An exposed phenylalanine on a strand marked one side of the site examined on the target, a bacterial DUF5666 domain-containing protein. Other strands contributed leucine and valine side chains, and the neighbouring loops carried acidic residues and a run of lysines.

Target sequence: MTRRLTISAAFALLLLGAPGMSAHDEFRIIGTIAKRQESQLDVKTKEGKTISIALNKETFISRDKKKVAIAELRIGRSVVVDALGDSIDELVALEVRLVPSLAAAPAK

The starting design was a helical minibinder of 85 residues: SSKEKKEIRKIIINLLIKLYPIVKILEEMLDEGNLDEEKIEKLEKEAEKVIKQIKEYLAKLDDPRLQQFFNMIYNRFMVVVKKLQ

Computed backbone of the complex, before any changes:
Amino acid sequence: MTRRLTISAAFALLLLGAPGMSAHDEFRIIGTIAKRQESQLDVKTKEGKTISIALNKETFISRDKKKVAIAELRIGRSVVVDALGDSIDELVALEVRLVPSLAAAPAK
Amino acid sequence: SSKEKKEIRKIIINLLIKLYPIVKILEEMLDEGNLDEEKIEKLEKEAEKVIKQIKEYLAKLDDPRLQQFFNMIYNRFMVVVKKLQ
């Protein structure tokens, strides 16, 4: 009885240390919009890699927790994209959040 | 078959993408205090219809990752519905 509770606590720590297991179908892409088409968003990450993500008419797009039009997804804007897919090459967006770019105005 | 399972996965993903905005709108209505009961009831019924479809397709797969992601969205739906009661 008591030893199994100890194993459960270690299992909880293992889950916290292995976030990739929950990310196989769910992806979070953070970066700058590099290309924008009707049904596709290309996001350039901090590492310089460009990730292509499919959009559909039902994708939730927001800024400051408010729904915004797809026209707000302009090249150069910073975004956080939550996406689903079998791999990084087959992503469909669940949500696109427009976020501030703190580095865009270093003089301020 | 492998091809059939891939097609079923695509169907489930599209249904999840339909469900997620419904849950987000309900959460926004709760957060803003917008208690339009008719709109809430319509959204809850639509979400329940989509959830039923996801469950039926998931039953055809052994895909614990996709099941886990659905369970997360479903839990958020159940929480927001309870709070809107």

All structures and binding effects described here were computational predictions rather than measurements.

In the starting complex, binder helix 1 supplied most of the interface. Its I13 and L16 rested on target L84, I17 on target V92 and L94, Y20 on target L94 and E95, and K24 on the target phenylalanine, F60. Binder helix 3 met the target loop from H24 to E26. Each subsequent design was built from, and compared with, the best design up to that point, termed the parent sequence.

## Design 1: L66R

The binder was altered by L66R, and its predicted grip on the target was thereby greatly tightened. In helix 3, L66 had made only a backbone hydrogen bond to target D25, whereas the arginine formed salt bridges with target D25 and D86. A long cationic side chain presumably suited these acidic loops better than a hydrocarbon.

The binder also shifted, bringing its N14 and I17 to target N56 and its R65 against target D25. That aspartate lost its salt bridge with binder R9 but was relieved of the nearby like charge of binder D63. L66R was carried forward.

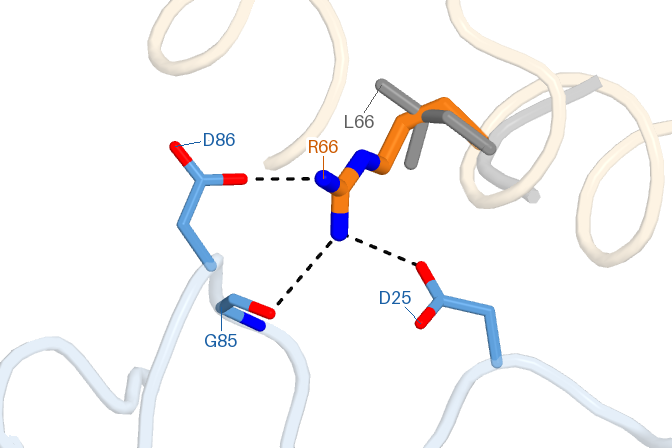
L66R beside target D25, G85 and D86, with the old side chain in gray, the new one in orange and target residues in blue. Here and below, any dashes link polar atoms that lie close in one sampled model; a bond that most other predictions lack is treated as absent in the text.

## Design 2: Y20N

Per the model, Y20N probably left recognition of the target intact. The helix 1 tyrosine had lain against target L94 and E95 and hydrogen-bonded to the latter, while the asparagine retained only L94. In the shifted complex, binder K24 settled against target E95, which may have offset the loss. The parent sequence kept Y20.

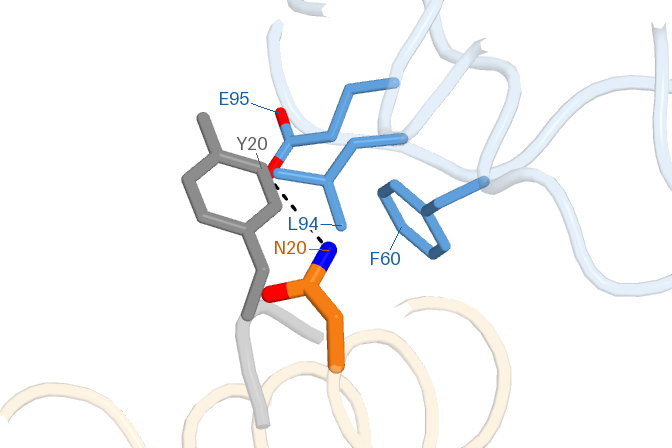
Y20N with target F60, L94 and E95.

## Design 3: K24S

The K24S variant was predicted to bind far less strongly. In the parent sequence, this helix 1 lysine lay against target F60 and formed a salt bridge with target E95, a dual role open to a side chain with a nonpolar stem and a charged tip. Serine offers neither, which plausibly mattered at this stage, although the variant could not be placed reliably enough to inspect its contacts. The replacement was discarded.

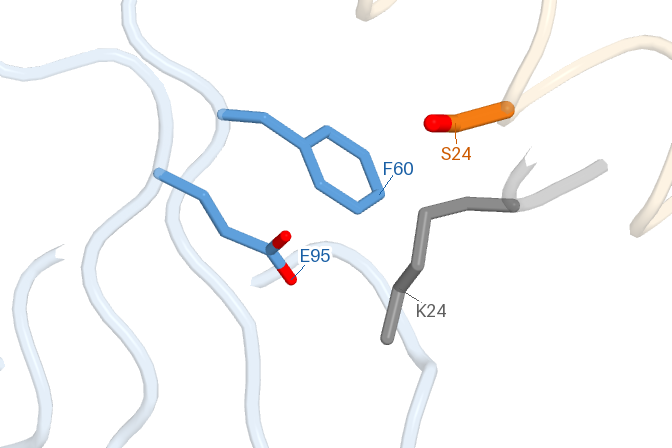
K24S with target F60 and E95.

## Design 4: M72Y, Y74F and V79I

M72Y, Y74F and V79I, when placed in the parent sequence, shifted computed binding very unfavorably. All lay in helix 3, where M72 had grazed target H24 and the others had made no lasting contact. No dependable complex was obtained. The earlier contacts did not explain so large a loss, and no single replacement could be blamed. None was retained.

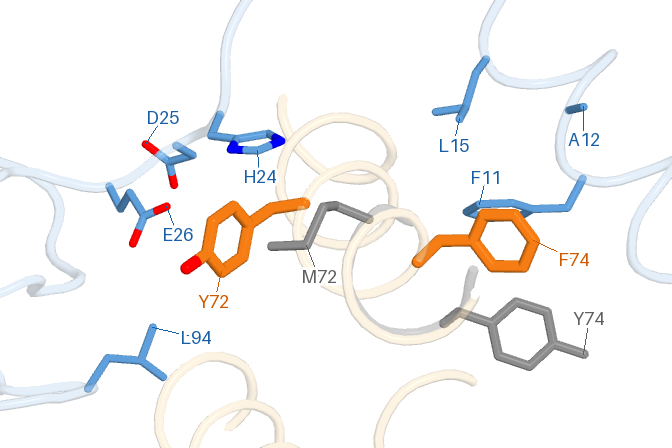
M72Y and Y74F with target residues including H24, D25, E26 and L94.

## Design 5: V81R

V81R appeared to be a non-event for predicted binding. Neither valine nor arginine at this helix 3 position engaged the target consistently, so the added charge had no evident partner. The binder moved on the target without a clear benefit, and the parent sequence was unchanged.

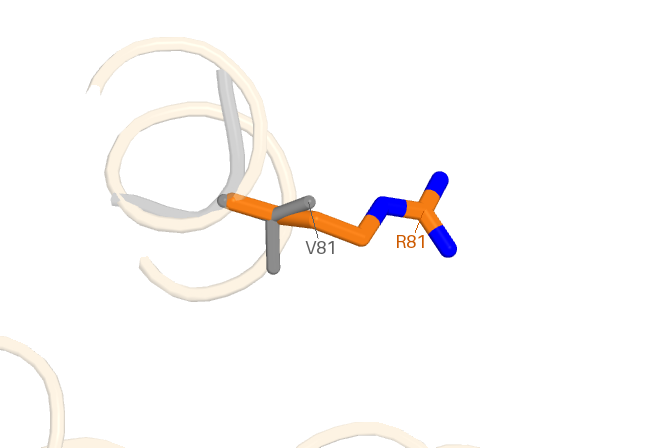
V81R, with no target residue near enough to be drawn.

## Design 6: P21Y

P21Y was flagged by the prediction as a possible large gain in affinity. The helix 1 proline had only brushed target E58, but the tyrosine spread across target E58, T59, F60 and K67. Its broad ring probably covered surface that proline could not reach, and removing a proline may also have steadied the helix.

As the binder repositioned, its E28 gained a hydrogen bond to the backbone of target K67, and its R65 lost a salt bridge with target D25. P21Y joined L66R in the parent sequence.

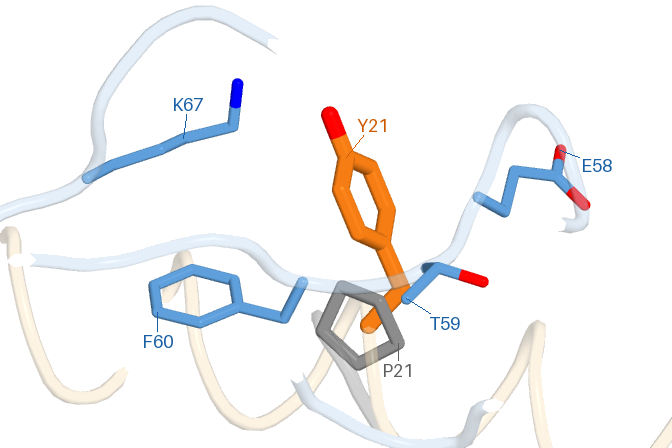
P21Y with target E58, T59, F60 and K67.

## Design 7: K24S

The binder was again altered by K24S, and its modelled grip on the target stayed about as it was. Serine gave up the salt bridge to target E95 but remained against target F60. The contrast with design 3 suggested that binder Y21, about one helical turn away, now secured this region well enough to make the lysine dispensable. With no clear gain, the replacement was not adopted here.

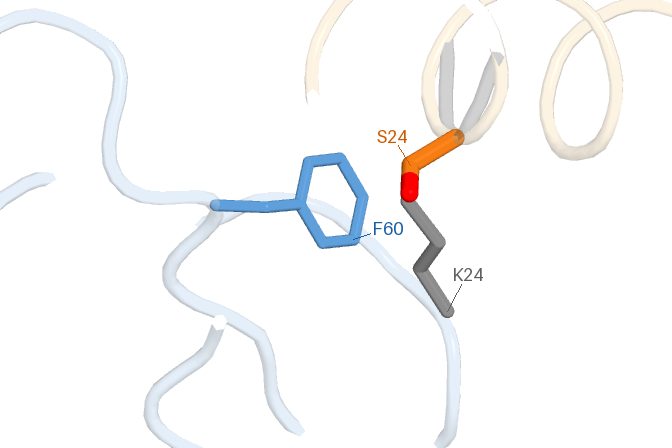
K24S with target F60.

## Design 8: E28Q

According to the model, E28Q probably preserved recognition of the target. The helix 1 glutamate had hydrogen-bonded to the backbone of target K67, whereas the glutamine only skimmed target F60, K65, K66 and K67. Neither that bond nor a negative charge beside the lysine-rich loop seemed essential. The parent sequence remained as before.

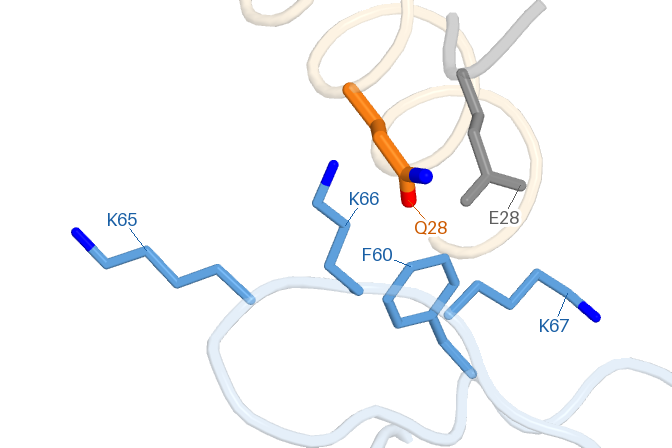
E28Q with target F60, K65, K66 and K67.

## Design 9: I17R, E28D and F69I

The variant carrying I17R, E28D and F69I was expected to bind much less strongly. In the parent sequence, binder I17 sat on target N56, V92 and L94, binder E28 reached the backbone of target K67, and binder F69 lay on target L84 and L94. The variant had no trustworthy placement. Forcing a charged arginine onto a largely nonpolar patch was a plausible cause, but its effect could not be separated from the shortening of the other side chains. The design was set aside.

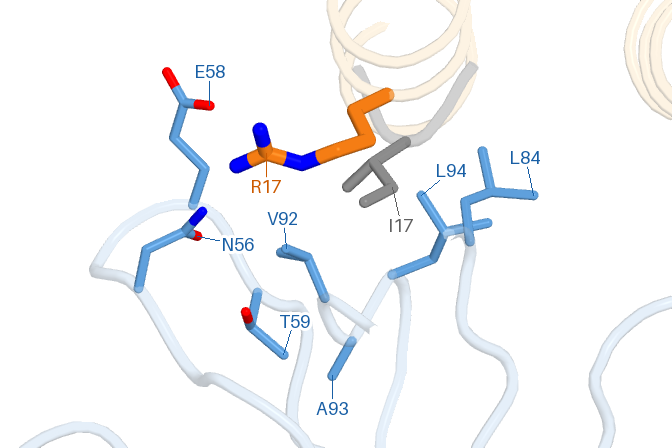
I17R with target residues including N56, L84, V92 and L94.

## Design 10: K24S, E28Q and F69I

K24S, E28Q and F69I, introduced together into the parent sequence, shifted predicted binding favorably. Binder S24 stayed on target F60 without the former salt bridge to E95. Binder Q28 kept the hydrogen bond to the backbone of target K67 and also leaned on target K66. In helix 3, I69 made only glancing contact with target D25 and L84, where the phenylalanine had rested on L84 and L94.

Elsewhere, binder Y20 and I25 gained contact with target F60, and I25 also met target K67, while binder Y21 lost target T59. The smaller side chains may have let helix 1 settle more closely around F60. K24S and E28Q had each been neutral in this parent sequence and F69I was never tested alone, so the gain could be assigned only to the combination. All three were carried forward.

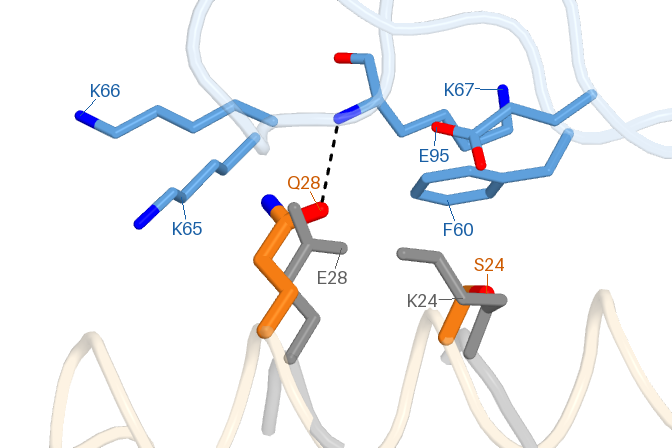
E28Q and K24S with target F60, K65, K66, K67 and E95.

## Design 11: I17V

In the calculations, I17V seemed of little consequence for binding. The valine in helix 1 held on to target N56 and L94 but no longer reached V92, and binder Y21 regained target T59. The patch evidently tolerated a slightly smaller side chain that was still branched and nonpolar. The parent sequence retained isoleucine.

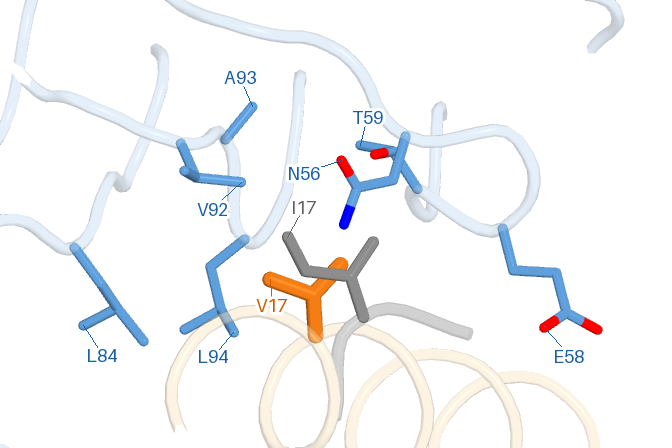
I17V with target residues including N56, T59, V92 and L94.

## Design 12: Y20N

Y20N, tested in the updated parent sequence, registered as possibly neutral for predicted affinity. The asparagine kept the contact with target L94 and the hydrogen bond to target E95, but lost the ring's packing against F60 and E95. Together with design 2, this suggested that binder position 20 did not require an aromatic residue. The replacement was not taken up.

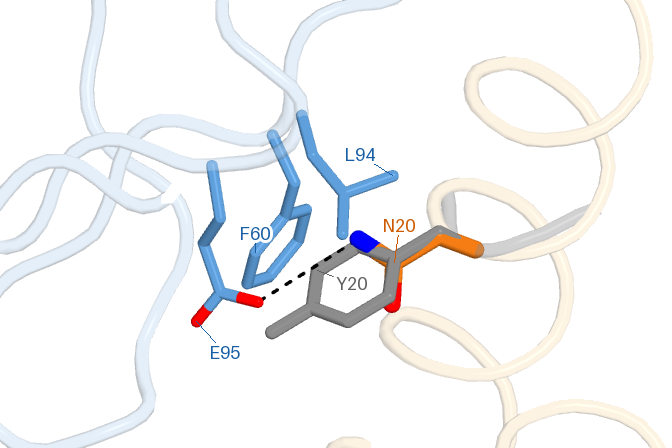
Y20N with target F60, L94 and E95.

## Design 13: I17F

Alteration of the binder by I17F greatly loosened its predicted grip on the target. Isoleucine had fitted against target N56, V92 and L94, whereas with phenylalanine no credible bound arrangement emerged. Because valine had been tolerated, size or shape was a likelier problem than polarity: a rigid ring may not have fitted between helix 1 and the target strands. I17 was kept.

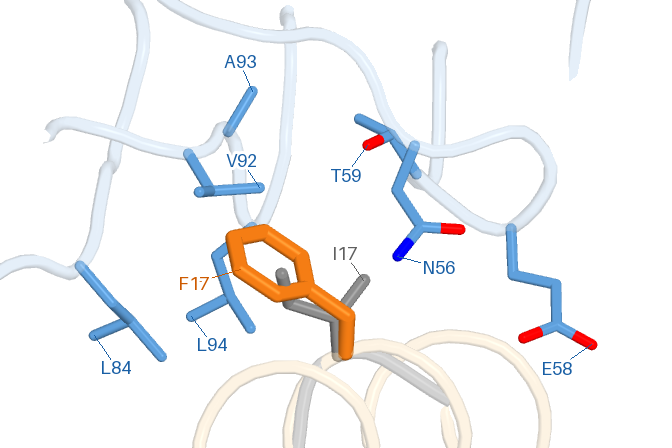
I17F with target residues including N56, L84, V92 and L94.

## Design 14: R9M, Y20F and Q68Y

Per the model, R9M, Y20F and Q68Y together probably impaired recognition of the target severely. In helix 1, M9 touched target L84 in place of the arginine's salt bridge with D86. Binder F20 kept target L94 but lost F60 and E95, including the hydrogen bond. In helix 3, Q68 had scarcely reached target A23, while Y68 lay against target D25, E26 and L84 and hydrogen-bonded to the backbone of D25, E26 and F27.

The binder shifted, its L16 moving from target L84 to L94, its I17 leaving target V92 and its K18 leaving target E58. New contacts, including binder S24 with target E95 and binder E37 with target R3, did not compensate. The added interactions may have come at the cost of the seating of helix 1, though no one replacement was isolated as the cause. The design was dropped.

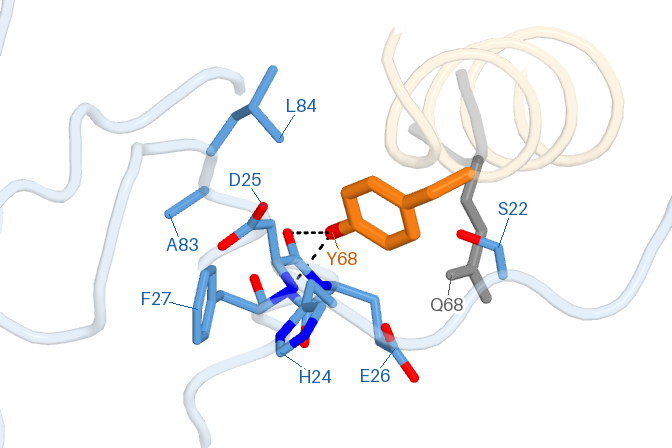
Q68Y with target residues including D25, E26, F27 and L84.

## Design 15: K5L, E44T and M78V

The variant with K5L, E44T and M78V was predicted to bind about as strongly as the parent sequence. These positions, in helices 1, 2 and 3 respectively, had no persistent contact with the target before or after replacement. The salt bridge between binder R9 and target D86 disappeared without evident cost. None of the replacements was kept.

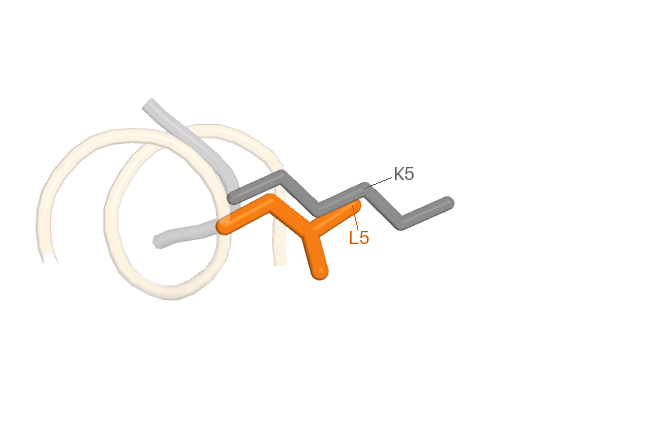
K5L, with no target residue near enough to be drawn.

## Design 16: I17W, Y20F and Q68M

I17W, Y20F and Q68M, when placed in the parent sequence, shifted modelled binding sharply for the worse. Binder I17 had contacted target N56, V92 and L94, binder Y20 had engaged target F60, L94 and E95, and binder Q68 had lightly touched target A23. The variant's position on the target remained uncertain. An oversized tryptophan would be consistent with the result for I17F, but loss of the tyrosine hydroxyl or the helix 3 replacement might also have contributed. The parent sequence stood.

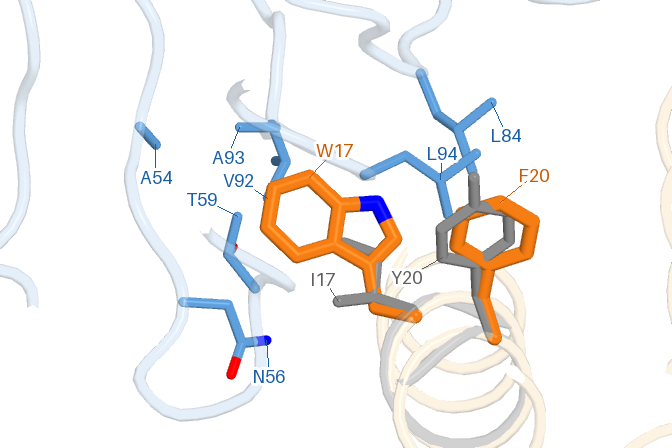
I17W and Y20F with target residues including N56, L84, V92 and L94.

## Design 17: R9K

R9K appeared to make little difference to computed binding. The helix 1 arginine had formed a salt bridge with target D86, which the shorter lysine only just reached. As in design 15, this bridge seemed expendable, perhaps because binder R66 also paired with that aspartate. R9 was retained.

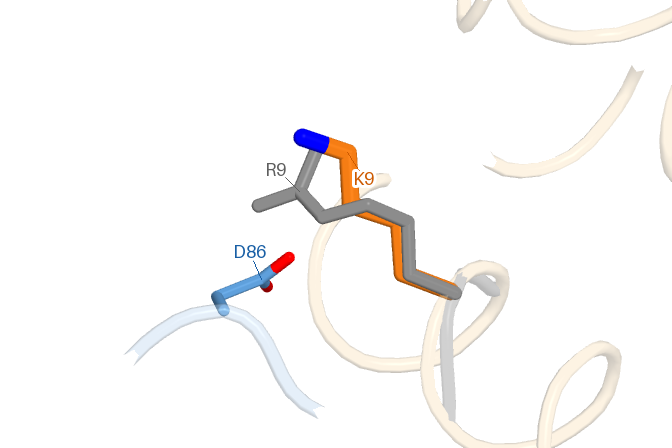
R9K with target D86.

## Final design and preferences of the site

The best design overall was design 10, which carried P21Y, K24S, E28Q, L66R and F69I. It was predicted to bind far better than the starting design, and its interface was modelled with confidence.

Final sequence: SSKEKKEIRKIIINLLIKLYYIVSILEQMLDEGNLDEEKIEKLEKEAEKVIKQIKEYLAKLDDPRRQQIFNMIYNRFMVVVKKLQ

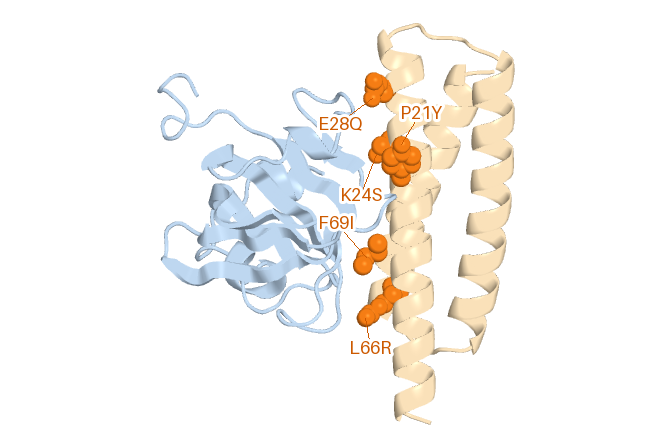
The whole final complex, with the target in pale blue, the binder in pale orange and side chains that differ from the start as orange spheres.

The predictions favored a binder that laid nonpolar I13, L16 and I17 across the target patch of L84, V92 and L94, with support on either side. The largest computed gains came from an arginine at binder position 66, paired with target D25 and D86, and a tyrosine at position 21, spanning target E58, F60 and K67. With that tyrosine present, the combination of small S24, neutral polar Q28 and aliphatic I69 was also favored, and brought binder Y20 and I25 onto target F60.

Binder position 17 was best served by a compact, branched aliphatic residue, either isoleucine or valine. Position 20 accepted tyrosine or asparagine, both capable of hydrogen bonding to target E95, and position 9 accepted arginine or lysine. The predictions argued against shortening binder K24 before Y21 was in place, and against phenylalanine at position 17. Arginine or tryptophan at 17 and phenylalanine at 20 also appeared best avoided, although these were seen only in combination with other replacements.